Scientist: The target is a DUF465 domain-containing protein from Gammaproteobacteria: MGISNHELHNEFPQFGELIDELRKNDPTFQHHFRQYAELDQEIEGLERRDAPIGDDQLHQMKQQRLQLKDDLYKTLVKKSNGAT

The starting antibody Fv, numbered sequentially along each chain, is: VH: EVQLVQSGAEVKKPGSSVKVSCKASGGTFSNYAYSWVRQAPGQGLEWMGGIASIFGEINYAQKFQGRVTITADESTSTAYMELSSLRSEDTAVYYCARHHLFRPYPPSWGQGTLVTVSS VL: NFMLTQPHSVSESPGKTVTISCTRSSGNIGDNYVYWYQQRPGSAPTTVIYRNNKRPSGVPDRFSGSIDSSSNSASLTISGLKTEDEADYYCQSYDDSISVHVFGGGTKLTVL

The predicted pose of the binder on its target:
Amino acid sequence: MGISNHELHNEFPQFGELIDELRKNDPTFQHHFRQYAELDQEIEGLERRDAPIGDDQLHQMKQQRLQLKDDLYKTLVKKSNGAT
Amino acid sequence: EVQLVQSGAEVKKPGSSVKVSCKASGGTFSNYAYSWVRQAPGQGLEWMGGIASIFGEINYAQKFQGRVTITADESTSTAYMELSSLRSEDTAVYYCARHHLFRPYPPSWGQGTLVTVSS
Amino acid sequence: NFMLTQPHSVSESPGKTVTISCTRSSGNIGDNYVYWYQQRPGSAPTTVIYRNNKRPSGVPDRFSGSIDSSSNSASLTISGLKTEDEADYYCQSYDDSISVHVFGGGTKLTVL
């Protein structure tokens, strides 16, 4: 099984080190990272097996993934300005 | 190895503006955030503002909001700080500093630029 | 919006150990990294500690940094004091709620 195109390290390769650090040391980031990763795995699993899910439901799941990604990005930018 | 070289000392009249430059050698300009920090004679370090061009972010300390403008020119690897409506209490050494946005490198500092505001 | 409070001055004899405190007034000291800068008279600051406890290349291992969550403070510790350590020391951290850097007021270290 390959790495998801939406996996956070692939989405933000410049932030690889900071992502790893915050996953270890920031409980809020840990929680949001887990939410993102679990939703991404669920979406990719549904698409891979052509699961009988409504188009509107899949669209809502993808919008939730996008919102989680945007929130994670904002956190990474804030920590980058202060983390170094 | 990494150097931040600032423009030379300036003498200014009250009410005028000053623009200080900070040229970086070494490293990719856009991988850093640039800060401006001043120090009045006998006083401590005071953060004025900073720019992280790659994120489109410019932030100013509330005290300087409306008087300070921070810009960057990636093609010349130079950050700028302009302070307007100068007063005698703006007499200080102005430092640029930079920190890497993505790597755990220590911040580095420019040599400082003395700005003297007198009539 | 928080402040970083440092003692105005500290002094100690050569060969001894000094600790300079940096207390954050609100929020948690551990939320963002703390940096320590040394400034000798007439010179630009230089970084002696970054990311709470890391030393740049060329900074002696007698300089160390630490975080104490219970007192909401950071500390710079200099062991084996030398006369060349006589300088002003500043802590600095980041307030991510308003995207600004905050400096402590500075501490003058005298080596007697």

Colleague: All structures and binding changes here are computed predictions, unconfirmed by measurement.

Scientist: Does the light R51K/Y94L candidate bind less or more avidly than the starting parent?

Colleague: Far less avidly, by prediction. In the parent, light R51 forms salt bridges with target E17 and E21, while light Y94 rests against target N81 and G82. The candidate has no reliable pose, and neither replacement can be blamed alone.

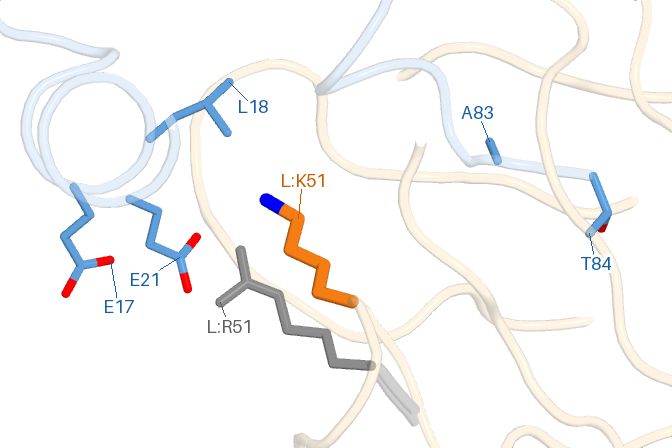
Light R51K near target E17 and E21, with the old side chain gray, the new one orange and target residues blue. The close-ups each come from a single predicted structure, whose polar contacts are dashed; the text goes by what most predictions agree on, which may be fewer bonds.

Scientist: What does heavy P104K do to the strength of the complex?

Colleague: It is predicted to weaken it. This CDR-H3 proline only grazes target E17. Lysine might seem a natural partner for glutamate, but its placement is too uncertain to explain the loss.

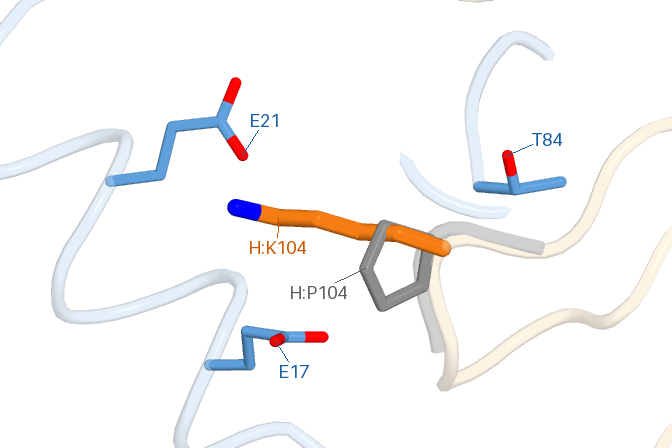
Heavy P104K near target E17, E21 and T84.

Scientist: How would you describe the impact of heavy H99R/light Y33A?

Colleague: Negative, the predictions suggest. Heavy H99 hydrogen-bonds to the backbone of target S80 and N81, and light Y33 to target E21. No dependable pose emerges after the replacements, so disrupting either site could be responsible.

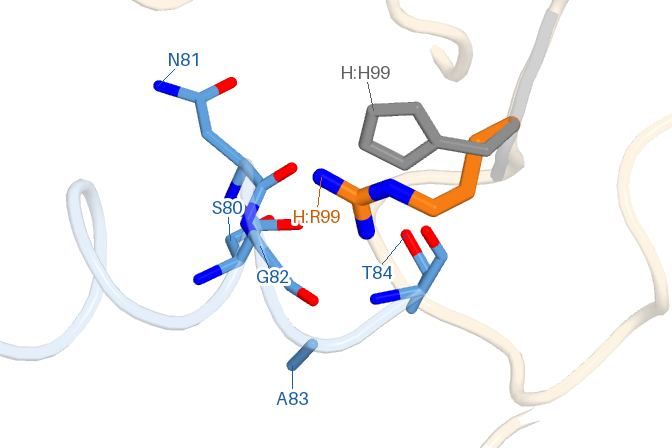
Heavy H99R laid onto the parent's pose, beside target S80 through T84.

Scientist: Does heavy H100N/L101H make this a better binder?

Colleague: No, a much worse one is predicted. Heavy H100 only brushes target T84, whereas heavy L101 lies against target S80 and bonds to it through its own backbone. Polar histidine may suit that spot poorly, but the pose is uncertain and the effects are inseparable.

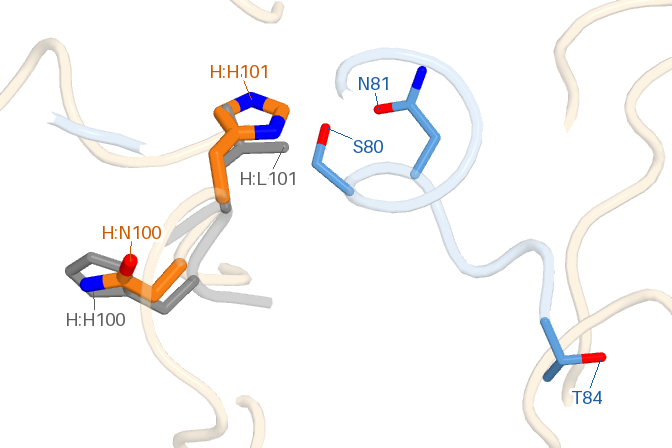
Heavy H100N/L101H near target S80, N81 and T84.

Scientist: Is heavy A33I/H99R a poorer binder than the parent?

Colleague: Yes, it is expected to be poorer. Heavy A33, in CDR-H1, makes no steady target contact, while the other replacement again removes the histidine bonding to the target backbone. The candidate cannot be placed confidently, leaving the cause open.

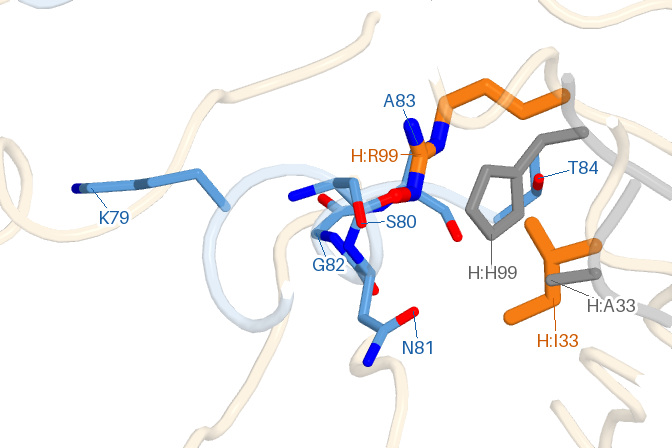
Heavy A33I/H99R beside target K79 through T84.

Scientist: Does light Y35Q bind less or more avidly than the parent?

Colleague: More avidly, by prediction, so it becomes the parent. The CDR-L1 tyrosine touches target A83 and bonds to the backbone of A83 and T84. Glutamine instead settles against target T84, as heavy P107 and light Y50 now do too. A slimmer side chain may let that end of the target nestle between the chains.

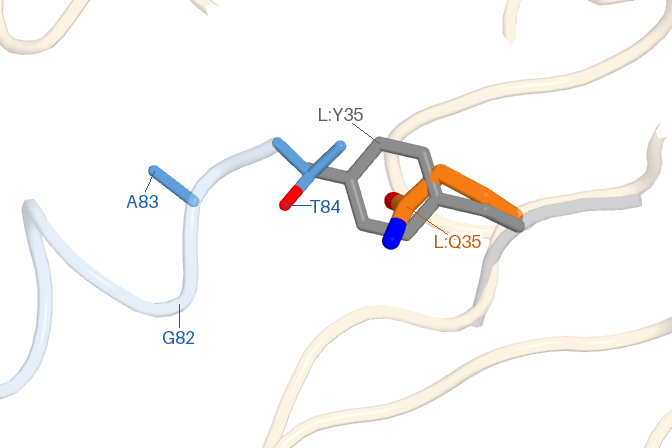
Light Y35Q near target G82, A83 and T84.

Scientist: What does heavy P104L/Y105G do to the strength of the complex?

Colleague: It strengthens the modelled complex, and both replacements carry forward. Heavy P104 contacts target E17, and leucine reaches target L18 as well, a plausible hydrophobic gain. Heavy Y105 only skims target T84, and glycine makes no steady contact. Light Y33 gains packing against target E21 and light Q35 bonds to the target T84 backbone, while light Y50 and R51 lose contacts with target T84 and A83, respectively. Neither replacement earns the credit alone.

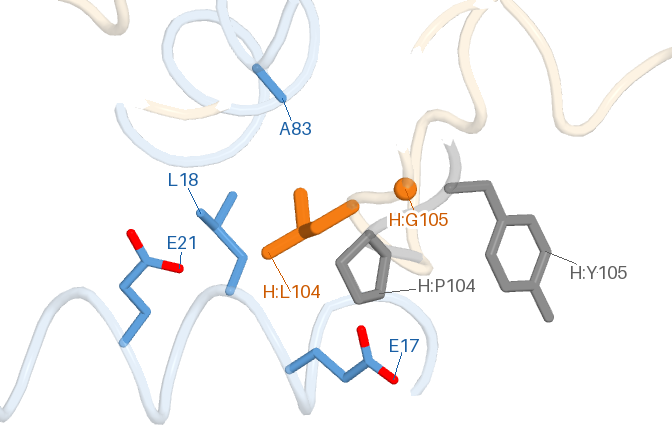
Heavy P104L/Y105G near target E17, L18, E21 and A83.

Scientist: How would you describe the impact of heavy H99W?

Colleague: Negative, according to the prediction. Tryptophan keeps the bond to the target S80 backbone and the packing against target N81 and T84, but loses histidine's hydrogen bond to T84. That loss, or the extra bulk, may outweigh a new contact between heavy L104 and target E21.

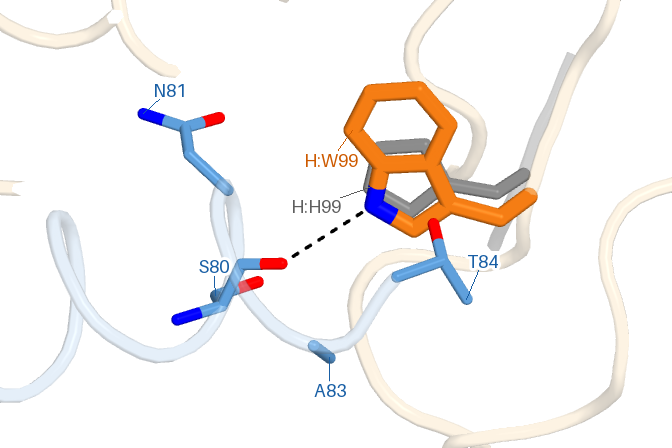
Heavy H99W near target S80, N81 and T84.

Scientist: Does heavy A52T/F102H make this a better binder?

Colleague: No, it is predicted to be far worse. Heavy A52 hardly reaches target N81, while heavy F102 lies against target Q14 and F15. Losing that hydrophobic ring is a plausible cause, though this pair yields no trustworthy pose and doesn't isolate it.

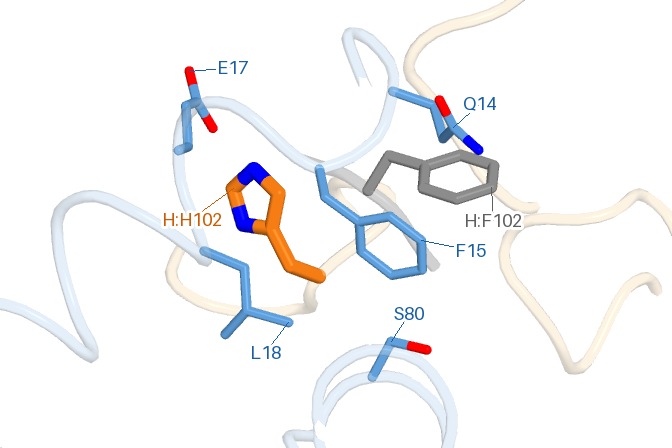
Heavy F102H near target Q14, F15 and L18.

Scientist: Is heavy F102R a poorer binder than the parent?

Colleague: Yes, far poorer by prediction. Arginine still touches target Q14 and adds a hydrogen bond to the target P13 backbone, but gives up target F15. A polar bond apparently cannot substitute for packing between aromatic rings here.

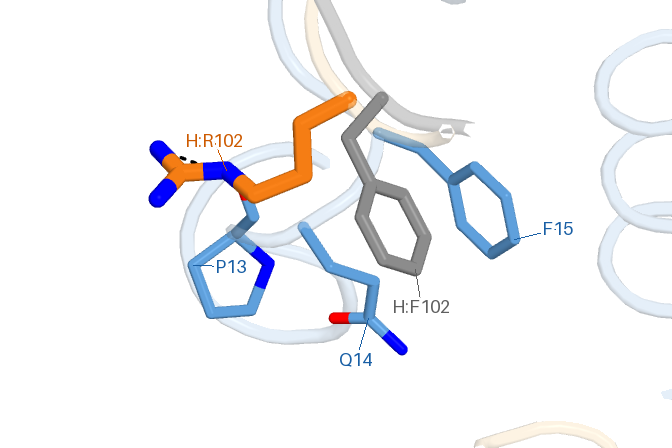
Heavy F102R near target P13, Q14 and F15.

Scientist: Does heavy E57N bind less or more avidly?

Colleague: About equally, as computed, so the parent stays. The CDR-H2 glutamate hydrogen-bonds to target N81, whereas asparagine merely brushes target V77 and N81. Either that bond matters little, or new contacts compensate: heavy L104 with target E21, and light D96 with target K78.

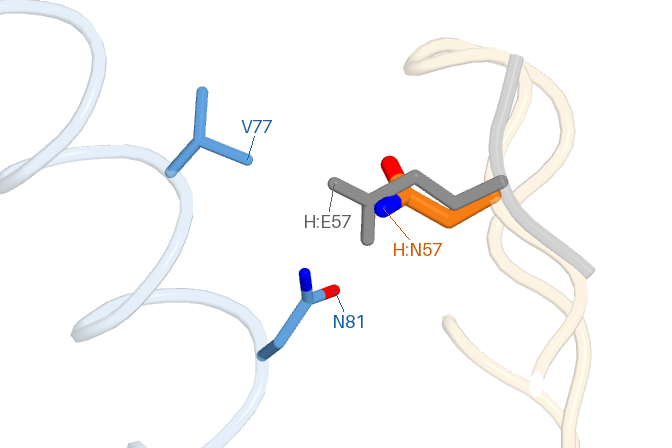
Heavy E57N near target V77 and N81.

Scientist: What does heavy H99R alone do to the strength of the complex?

Colleague: It is expected to weaken it. Arginine keeps the bond to target T84, but its backbone partner switches from target S80 to N81. Heavy L101 loses its packing against target S80, and light Q35 lets go of target T84, suggesting that the longer side chain disturbs its neighbours.

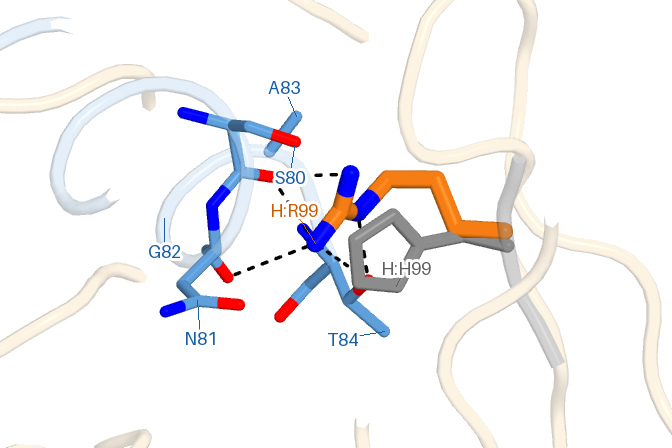
Heavy H99R beside target S80 through T84.

Scientist: How would you describe the impact of heavy H99N?

Colleague: The predicted impact is negative. Asparagine still touches target T84, but loses the hydrogen bonds and the packing against target N81. It is probably too short to span the site as histidine does.

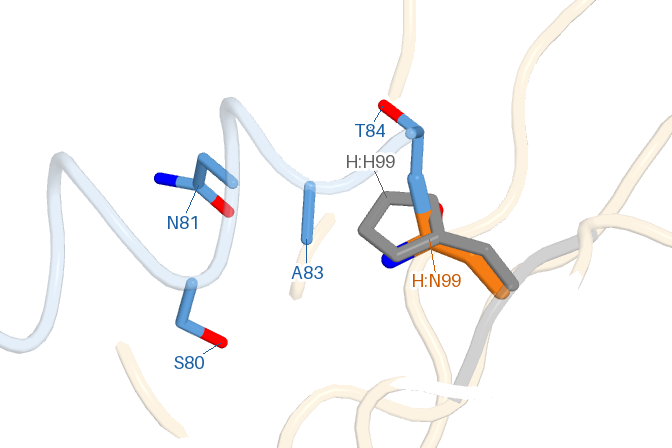
Heavy H99N near target S80, N81 and T84.

Scientist: Does heavy P107H make this a better binder?

Colleague: No, a far worse one in the model. Proline rests against target T84, while histidine finds no steady contact. The pose shifts, separating light Y33 from target A83 and breaking light Q35's bond to the target T84 backbone. The compact, rigid proline may shape this part of the site.

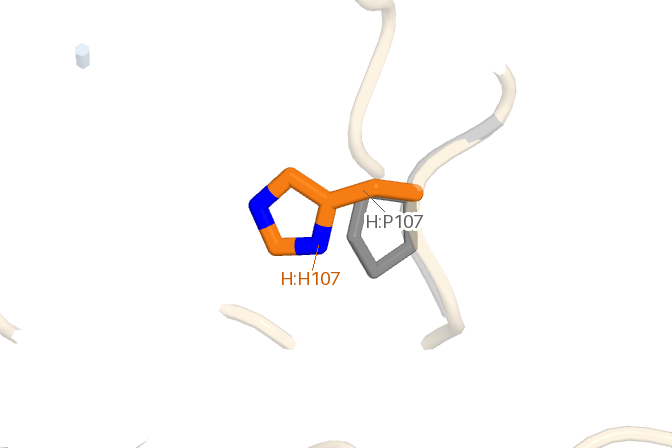
Heavy P107H with the parent laid onto the new pose and no target residue close enough to draw.

Scientist: Is heavy F55Y/light D96Y a poorer binder than the parent?

Colleague: No, it is predicted to bind better, and it becomes the parent. Heavy Y55 keeps phenylalanine's packing against target F15, V77 and N81, and now hydrogen-bonds to target S80. Light D96 by now scarcely touches target K78, whereas tyrosine lies along target K78, K79 and G82, plausibly using the lysines' hydrocarbon stems. Heavy L104 gains contacts with target E17 and E21, though the backbones of heavy L101 and light D31 lose bonds to target S80 and K79, respectively. Either replacement could drive the gain.

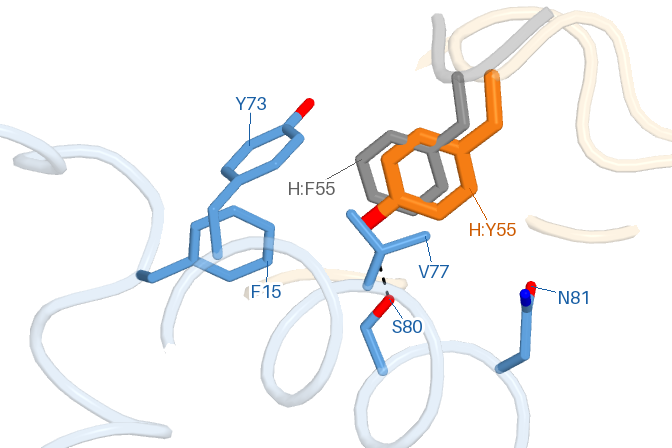
Heavy F55Y near target F15, V77, S80 and N81.

Scientist: Does heavy L104I bind less or more avidly?

Colleague: Less avidly, by prediction. Isoleucine keeps the contacts with target E17 and E21 but misses target L18, and light Y33 loses its packing against target E21. Branching nearer the backbone may cost the necessary reach.

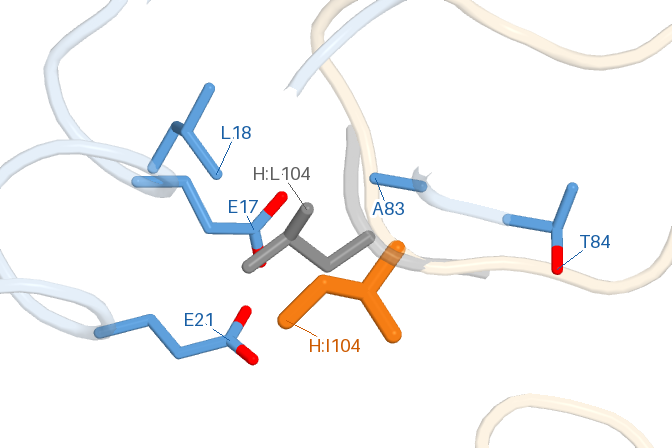
Heavy L104I near target E17, L18 and E21.

Scientist: What does heavy L101A do to the strength of the complex?

Colleague: It greatly weakens the predicted complex. Leucine covers target S80 and N81, and with alanine no convincing pose remains. A methyl group is probably too small to fill that space.

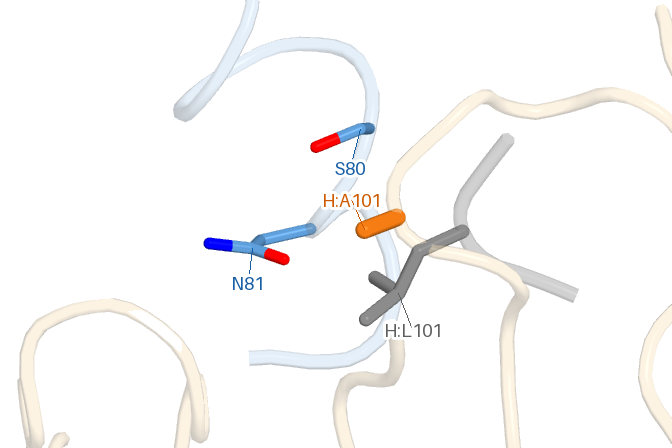
Heavy L101A near target S80 and N81.

Scientist: Which candidate comes out best overall?

Colleague: The one carrying heavy F55Y/P104L/Y105G and light Y35Q/D96Y. It is predicted to bind far better than the start, with moderate confidence in its interface: VH: EVQLVQSGAEVKKPGSSVKVSCKASGGTFSNYAYSWVRQAPGQGLEWMGGIASIYGEINYAQKFQGRVTITADESTSTAYMELSSLRSEDTAVYYCARHHLFRLGPPSWGQGTLVTVSS VL: NFMLTQPHSVSESPGKTVTISCTRSSGNIGDNYVQWYQQRPGSAPTTVIYRNNKRPSGVPDRFSGSIDSSSNSASLTISGLKTEDEADYYCQSYDYSISVHVFGGGTKLTVL

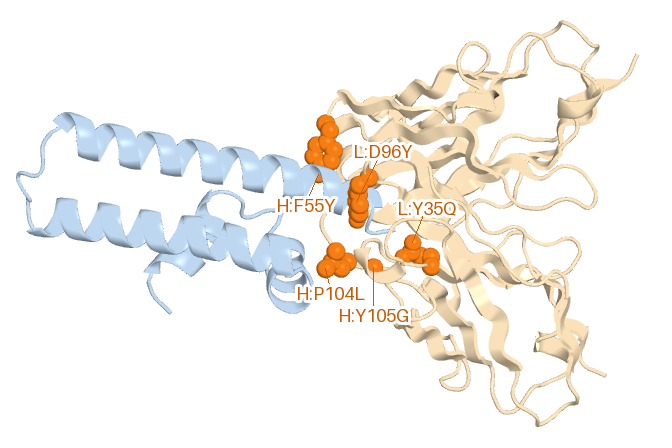
The final complex, with the target pale blue, the binder pale orange and side chains differing from the start as orange spheres.

Scientist: What does this target want from a binder?

Colleague: The predictions favor a closely fitted, largely hydrophobic CDR-H3: heavy L101 against target S80 and N81, heavy F102 against target F15, heavy L104 reaching target L18, and heavy P107 against target T84. At heavy 99, they prefer histidine's mix of size and hydrogen bonding to tryptophan, arginine or asparagine.

Around that core, they favor glutamine at light 35 beside target T84 and, as a pair, tyrosines at heavy 55 and light 96. Heavy R103 and light R51 supply positive charge to target E17 and E21, while light Y33 meets target E21 and light Y94 covers target N81 and G82, though their individual contributions remain unresolved. Heavy 57 tolerates asparagine.

They argue against shrinking heavy 101, putting positive charge at heavy 102 or 104, moving the branch at heavy 104, or exchanging heavy P107 for histidine.